Designing a nanobody against a DUF4258 protein from Lichenibacterium minor

The target is a DUF4258 domain-containing protein from the bacterium Lichenibacterium minor; the stretch used here may be just one domain of it.

Target sequence: MKERLRMAQANYKTETGVVRSVAANPSCHWIWTRHAREEMRNDQRVIADIQHALTNGHVDLIERKQDDVWRVLGRDLDGKPCGVACAVDEDIPSIKVITTF

The binder is a nanobody, a single antibody domain that reaches its target mainly through three loops, CDR1, CDR2 and CDR3. Residues are numbered sequentially along each chain shown.

Starting nanobody: QVQLVESGGGLVQAGGSLRLSCAASGFTSDIDNMAWYRQAPGKEREWVAAIFVETDVTKYADSVKGRFTISRDNAKNTVYLQMNSLKPEDTAVYYCYVFSLKEYWGQGTQVTVSA

The two are predicted to dock like this:
């Protein structure tokens, strides 16, 4: 069981660097859940909005589940706040977008 | 079988116009949005414009706002990119893109803008 972010160290600088690098990698494999697609449609966001938010955002929370779920806070291409819950695999490389908000 | 058929690329002088077309066929699931991407020599592929099929809402990259217009034919799953006031910086291979259950890419069409 991985530990949650400790409150006294409110930074995920390593993970922020990882998600930005993987999202910017032309070989990245993107997986979109049905729920993520529904939330993107409701907010009128295209894939490029989410990719932008991940490339310039920061990880502010990691939740321990079957796989670790990273919460990335960034902005979409319209400059609006955009949160992304995702699973990142640096080695494939891949990003599974679980939901957006 | 999914097919994306692009047309309309070519050579044009700066200040000129081109219209790209992409006919999408063979989709069995709802199409969420259709888009255009481009890749200039030596650069990463970049998003240009998108249109949401359900609402016809359009979105544009800053570099093309006011010059390019994305549209589609509701009856035919065909997306267009009207490119006006073309600049040499717009020279690239332009790719048709469709998002449904996953991403689908066209083969690309060359646009060359000469000074």
């Amino acid at each position: 069981m991985k530990e949650r972010l400790r409150m006294a160290q409110a930074n995920y600088k390593t993970e922020t660097g990882v998600v930005r690098s993987v999202a910017a990698n032309p070989s990245c494999h993107w997986i979109w859940t049905r729920h993520a697609r529904e939330e993107m449609r409701n907010d009128q966001r295209v894939i490029a909005d989410i990719q932008h938010a991940l490339t310039n955002g920061h990880v502010d929370l990691i939740e321990r589940k079957q796989d670790d779920v990273w919460r990335v806070l960034g902005r979409d291409l319209d400059g609006k706040p955009c949160g992304v819950a995702c699973a990142v695999d640096e080695d494939i490389p891949s990003i599974k977008v679980i939901t957006t908000f | 079988q999914v097919q994306l058929v692009e047309s309309g690329g070519g050579l044009v002088q700066a200040g000129g116009s081109l219209r790209l077309s992409c006919a999408a066929s063979g989709f069995t699931s709802d199409i969420d949005n259709m888009a255009w991407y481009r890749q200039a020599p030596g650069k990463e592929r970049e998003w240009v414009a998108a249109i949401f099929v359900e609402t016809d809402v359009t979105k544009y990259a800053d570099s093309v706002k006011g010059r390019f217009t994305i549209s589609r034919d509701n009856a035919k799953n065909t997306v267009y990119l009207q490119m006006n006031s073309l600049k040499p910086e717009d020279t690239a291979v332009y790719y048709c893109y469709v998002f449904s259950l996953k991403e689908y890419w066209g083969q690309g069409t060359q646009v060359t803008v000469s000074a």

All structures and outcomes here are computed: a model judges each interface, and nothing has been measured in a laboratory.

The site on the target is mixed. Trp32, Val46, Ile47 and Leu77 offer greasy surface. Arg37 and Arg41 bring positive charge, Asp49 and Asp78 negative charge, and Gln44 and Arg45 sit in a loop beside Val46. In the starting model, the nanobody's CDR2 covers that loop, its CDR3 lies over Trp32, Arg37 and Ile47, and Asp32 in CDR1 forms a salt bridge with the target's Arg41. Each trial below changes the current lead, which at first is this starting design.

Trial 1. Q: In CDR2, what happens when an aromatic side chain gives way to a smaller aliphatic one, F52L? A: The substitution is predicted to be harmful, and the current lead stays as it is. The binder's Phe52 lies against the target's Gln44, Arg45 and Val46. For Leu52 the model finds no placement it trusts, so the contacts cannot explain the loss; less surface to cover the loop is one possible reason.

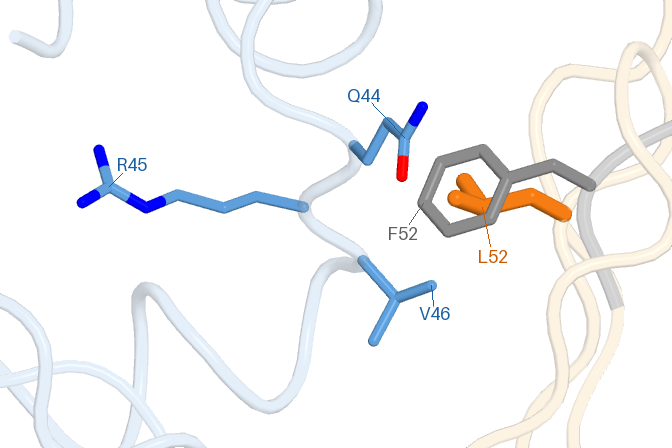
F52L in close-up, with the old side chain gray, the new one orange, and the target's Gln44, Arg45 and Val46 blue. These views use one predicted model apiece and draw its polar contacts as dashes; some don't hold up in repeat predictions, and the text doesn't count them.

Trial 2. Q: Near the end of CDR3, how does the current lead respond to E103S, which swaps an acid for a small polar residue? A: Predicted binding is reduced, so Glu103 stays. In the lead, Glu103 rests against the target's Ile47. The position of Ser103 is not modelled reliably. The shorter side chain probably reaches less of the target, but the model does not show this directly.

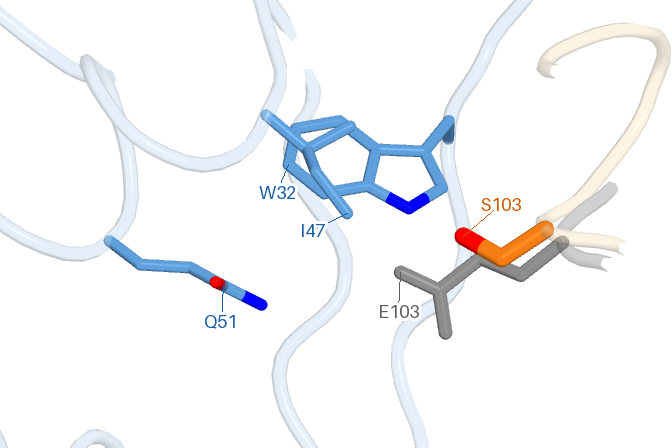
E103S in close-up, with the target's Trp32, Ile47 and Gln51.

Trial 3. Q: Does CDR3 need its aromatic ring at position 99, or will F99L do? A: The substitution is predicted to be neutral, and the lead keeps Phe99. The phenylalanine touches the target's Trp32, Arg37 and Ile47, whereas Leu99 keeps only Arg37. Fewer contacts with no predicted cost is a result the contacts leave unexplained.

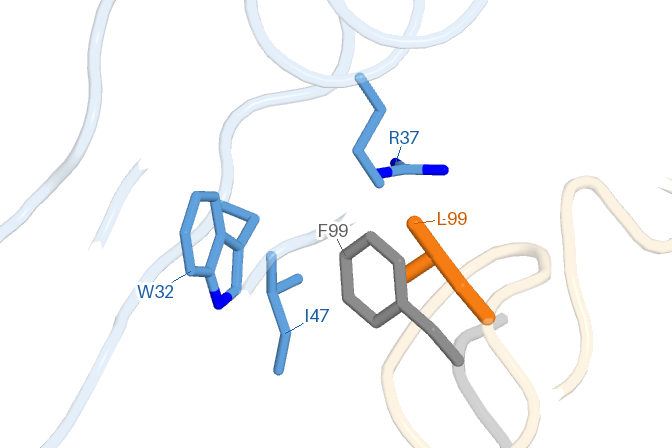
F99L in close-up, with the target's Trp32, Arg37 and Ile47.

Trial 4. Q: What does a new negative charge do one residue further along CDR3, in S100D? A: It is expected to leave affinity about where it was, and the lead does not change. The backbone of Ser100 hydrogen-bonds to the target's Arg37; with Asp100 only slight contact with that arginine remains. An acid near an arginine could be attractive, which may offset the lost hydrogen bond.

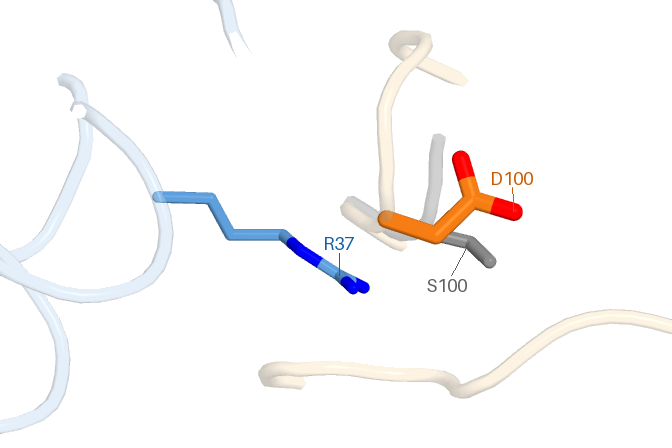
S100D in close-up, with the target's Arg37.

Trial 5. Q: What if three substitutions arrive together, N33Q in CDR1 with F52L and V57R in CDR2? A: The trio is predicted to be beneficial, and all three are carried forward in a new current lead. Gln33 now lies against the target's Val46 and Ile47, and its side chain hydrogen-bonds to the backbone of Ile47. Leu52 keeps Gln44 and Val46 but gives up Arg45. Arg57 trades Val57's contact with Gln44 for a salt bridge with Asp78, a natural pairing of opposite charges. Elsewhere, the binder's Tyr37 gains a hydrogen bond to the target's Gln51. The gain belongs to the set, especially as F52L alone fared worse in the starting design.

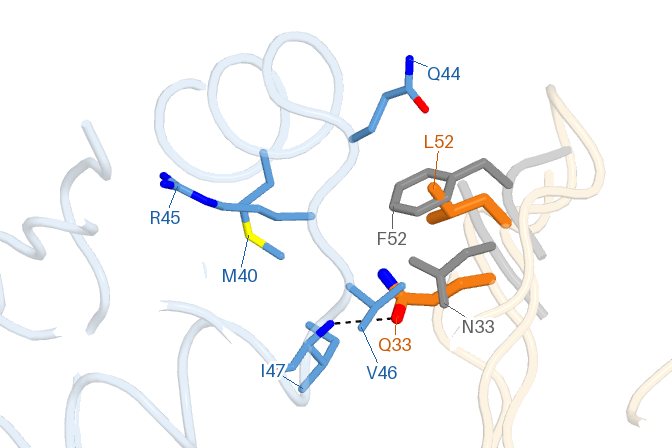
N33Q and F52L in close-up, with the target's Met40, Gln44, Arg45, Val46 and Ile47.

Trial 6. Q: How does the new lead take A50F in CDR2 together with F99V and S100R in CDR3? A: This combination is predicted to be strongly deleterious, and none of it is kept. In the lead, Ala50 touches the target's Val46, Phe99 covers Trp32, Arg37 and Ile47, and Ser100 grazes Arg37. None of the three replacements has a trustworthy modelled position. Arg100 would bring positive charge towards the positive Arg37, a plausible contributor, but the trial cannot say which substitution does the damage.

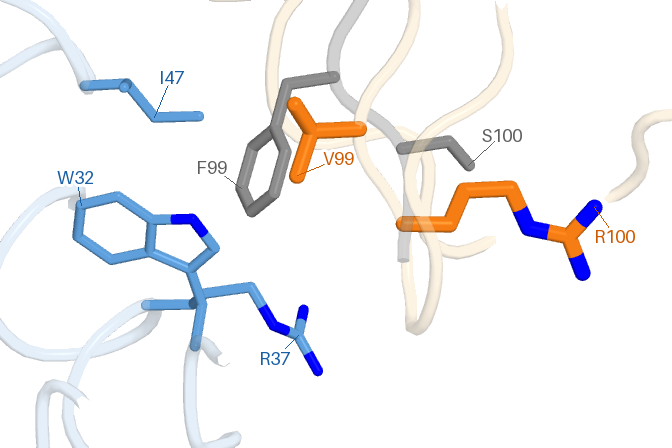
F99V and S100R in close-up, with the target's Trp32, Arg37 and Ile47.

Trial 7. Q: In CDR3, what follows from replacing a greasy residue with an acid, L101D? A: The change is predicted to stabilize the complex, and Asp101 joins the current lead. Direct contact is slight both before and after, in each case with the target's Arg37. A negative charge near that arginine is a likely help, though the model shows no salt bridge between them. Nearby, the backbone of the binder's Asp30 gains a hydrogen bond to Arg37, and Glu103 now rests against Trp32.

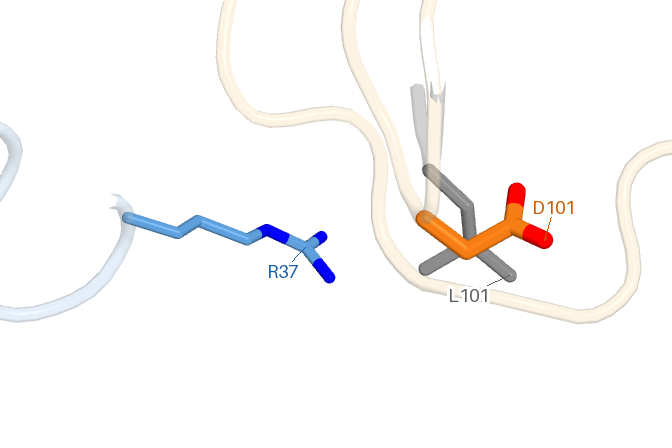
L101D in close-up, with the target's Arg37.

Trial 8. Q: Is the charge at position 57 in CDR2 needed, or can a long neutral side chain replace it, as in R57M? A: Methionine is expected to reduce affinity, so Arg57 remains. Arg57 forms a salt bridge with the target's Asp78; Met57 lies against Gln44 instead. The likely reason is that an uncharged side chain cannot pair with the aspartate.

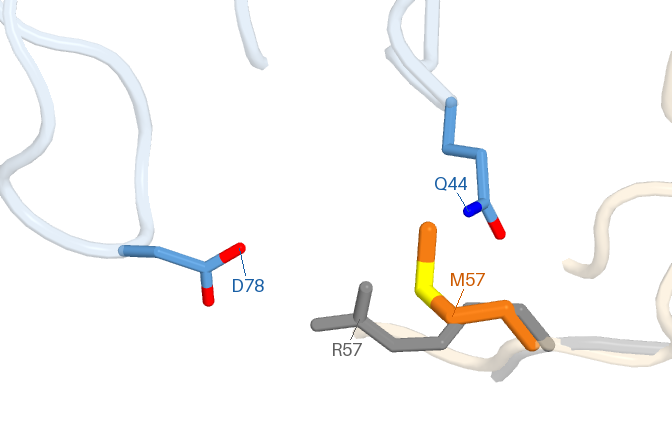
R57M in close-up, with the target's Gln44 and Asp78.

Trial 9. Q: In CDR1, can a large aromatic residue stand in for an acid, as in D32Y? A: Predicted binding is reduced, and the lead holds on to Asp32. That aspartate forms salt bridges with the target's Arg37 and Arg41, while Tyr32 makes only slight contact with Arg37. The backbone hydrogen bond from Asp30 to Arg37 disappears too. Arg57 gains a hydrogen bond to Gln44, evidently not enough to compensate. Losing the negative charge is the probable cause.

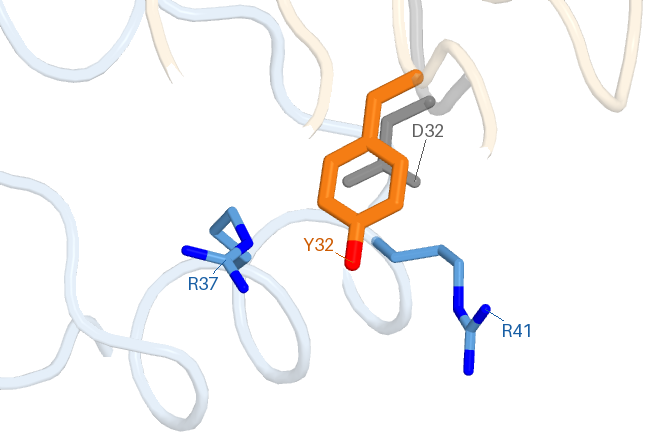
D32Y in close-up, with the target's Arg37 and Arg41.

Trial 10. Q: What does a bulky aromatic do at the start of CDR1, in S29F? A: The substitution is predicted to be harmless but no improvement, so the lead is unchanged. Neither Ser29 nor Phe29 has a lasting contact with the target. With nothing to reach at this spot, the extra greasy surface probably has little to offer.

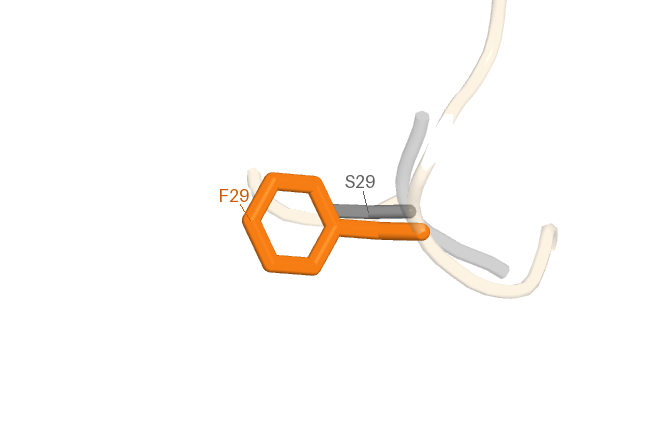
S29F in close-up, with no target residue near enough to be drawn.

Trial 11. Q: What if position 32 keeps nearly the same size but loses its charge, D32N? A: This too is predicted to be deleterious, and Asp32 stays. Its salt bridges with the target's Arg37 and Arg41 give way to slight contact with both. The hydrogen bond from Asp30's backbone to Arg37 is lost, while Glu54 moves against Arg41. Because asparagine is so close to aspartate in size, the missing charge is the likeliest explanation, in line with the tyrosine result.

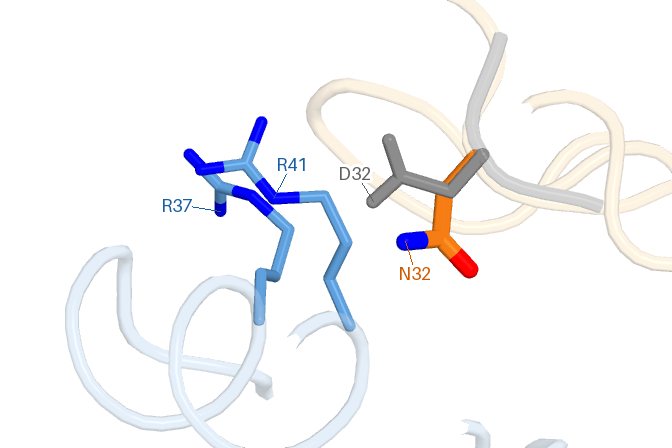
D32N in close-up, with the target's Arg37 and Arg41.

Trial 12. Q: F99L returns, now in a lead that carries Gln33, Leu52, Arg57 and Asp101; how does it fare here? A: This time it is predicted to be helpful, and Leu99 enters the current lead. It keeps contact with the target's Trp32 and Arg37 but gives up Ile47. Around it, Glu54 gains a salt bridge with Arg41 and Glu103 a hydrogen bond to Trp32, while Asp30's backbone loses its hydrogen bond to Arg37. The smaller side chain may let its neighbours settle better. The same substitution was neutral in the starting design, so its value appears to depend on its surroundings.

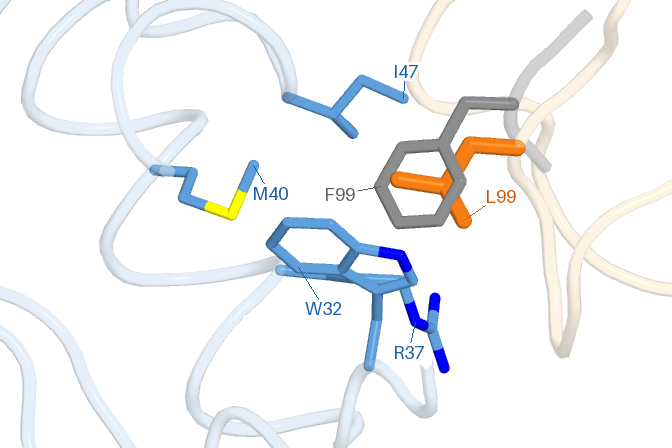
F99L in close-up, with the target's Trp32, Arg37, Met40 and Ile47.

Trial 13. Q: Back in CDR2, what does a positive charge do at position 52, in L52K? A: It is predicted to destabilize the complex, and Leu52 is retained. Leu52 covers the target's Gln44, Arg45 and Val46. Lys52 keeps the last two, and its side chain adds a hydrogen bond to the backbone of Arg45. Meanwhile Asp32 loses its salt bridge with Arg37, and Lys59 its hydrogen bond to the backbone of Gln44. Placing a positive charge beside Arg45 is a plausible part of the problem.

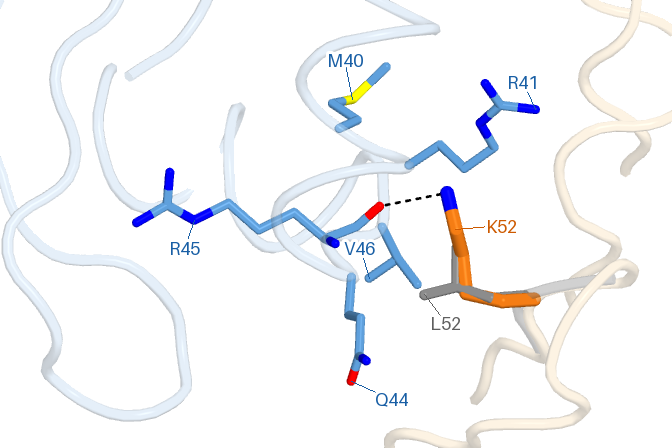
L52K in close-up, with the target's Met40, Arg41, Gln44, Arg45 and Val46.

Trial 14. Q: And if position 52 stays greasy but changes shape, L52I? A: Predicted binding is essentially unchanged, so the lead keeps leucine. Ile52 touches the same Gln44, Arg45 and Val46 on the target, and Arg57 also comes to rest against Gln44. The two side chains are alike in size and greasiness, which probably explains the tie.

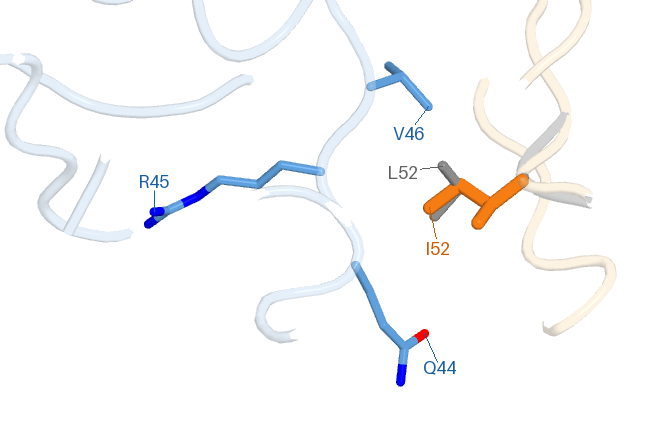
L52I in close-up, with the target's Gln44, Arg45 and Val46.

Trial 15. Q: What is the joint effect of K59R in CDR2 with S100E and E103G in CDR3? A: Together they are expected to reduce affinity greatly, and all three are dropped. Arg59 keeps Lys59's salt bridges with the target's Asp49 and Asp78 but loses the hydrogen bond to Gln44's backbone. Glu100 preserves the backbone hydrogen bond to Arg37. Gly103, with no side chain to offer, loses both the hydrogen bond to Trp32 and the contact with it. That is the most visible loss, but the trial does not isolate it.

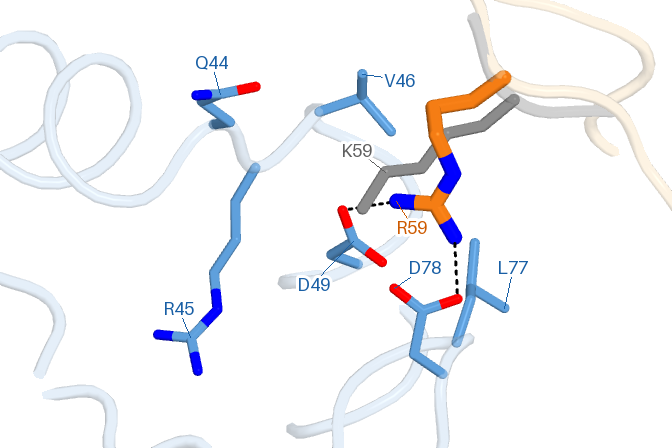
K59R in close-up, with the target's Gln44, Arg45, Val46, Asp49, Leu77 and Asp78.

Trial 16. Q: How does the lead handle T55E in CDR2 alongside Y97G and L99S in CDR3? A: The set is predicted to be severely harmful, and the lead stands. Glu55 does reach the target's Arg41. Gly97, however, loses Tyr97's contact with Ile47, and Ser99 only grazes Arg37 and Ile47 where Leu99 covered Trp32 and Arg37. Stripping greasy surface from CDR3 is a likely cause, though the separate shares are unknown.

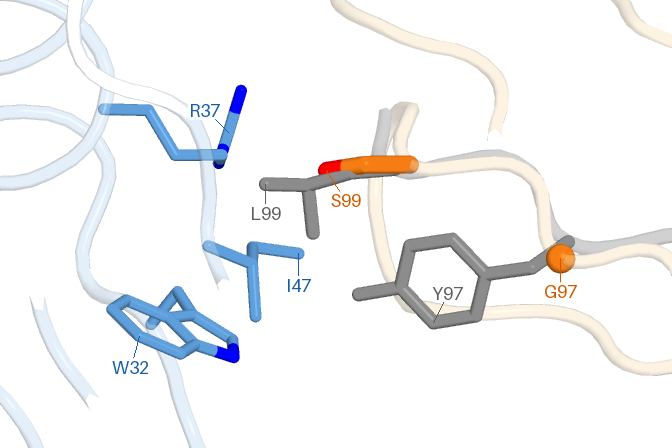
Y97G and L99S in close-up, with the target's Trp32, Arg37 and Ile47.

Trial 17. Q: What does removing an acidic side chain from CDR2 do, in D56G? A: It is predicted to be neutral, and Asp56 stays in the lead. Neither residue has a steady contact with the target. Lys59 loses its contact with Val46, at no evident cost. A side chain that meets nothing on the target probably contributes little.

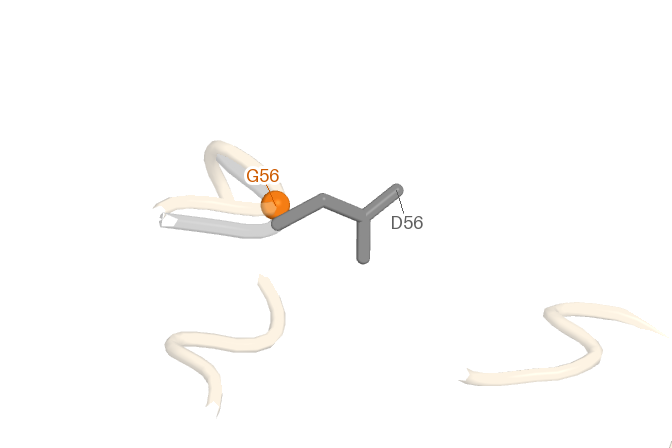
D56G in close-up, with no target residue near enough to be drawn.

The best design overall is therefore the lead from trial 12, carrying N33Q, F52L, V57R, F99L and L101D. Its interface is modelled with confidence, and its predicted binding is far better than that of the starting design.

Final nanobody: QVQLVESGGGLVQAGGSLRLSCAASGFTSDIDQMAWYRQAPGKEREWVAAILVETDRTKYADSVKGRFTISRDNAKNTVYLQMNSLKPEDTAVYYCYVLSDKEYWGQGTQVTVSA

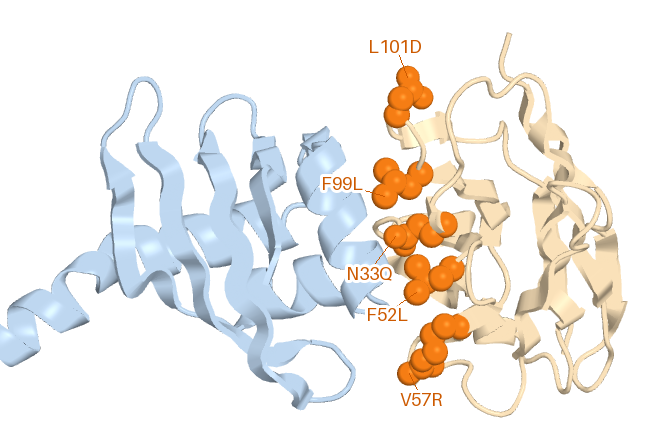
The whole final complex, with the target pale blue, the binder pale orange, and the side chains that differ from the start shown as orange spheres.

What does this target want from a binder? The predictions favor matching its charges first. Position 32 should carry an acid facing the target's Arg37 and Arg41, since both uncharged replacements fare worse. Position 57 favors a positive charge facing Asp78, and Lys59 makes similar pairings with Asp49 and Asp78. Asp101 also helps, perhaps through its charge near Arg37.

Between these charges, the predictions favor modest greasy side chains. At position 52, leucine and isoleucine serve equally well in the later lead and lysine does not, although phenylalanine beats leucine in the starting design. At position 99, leucine is neutral at first and helpful later. Gln33 arrives only as part of a successful trio, so its own share is unproven.

Glu103 is best left alone: serine is worse there, and glycine appears in a combination that fails badly. Tyr97 and Ala50 also touch the target, but they change only within failing combinations, so caution is the fair reading. Positions 29 and 56, which have no steady contact, offer little to gain. The main things to avoid are losing the charge at 32 or 57 and placing a positive charge at 52.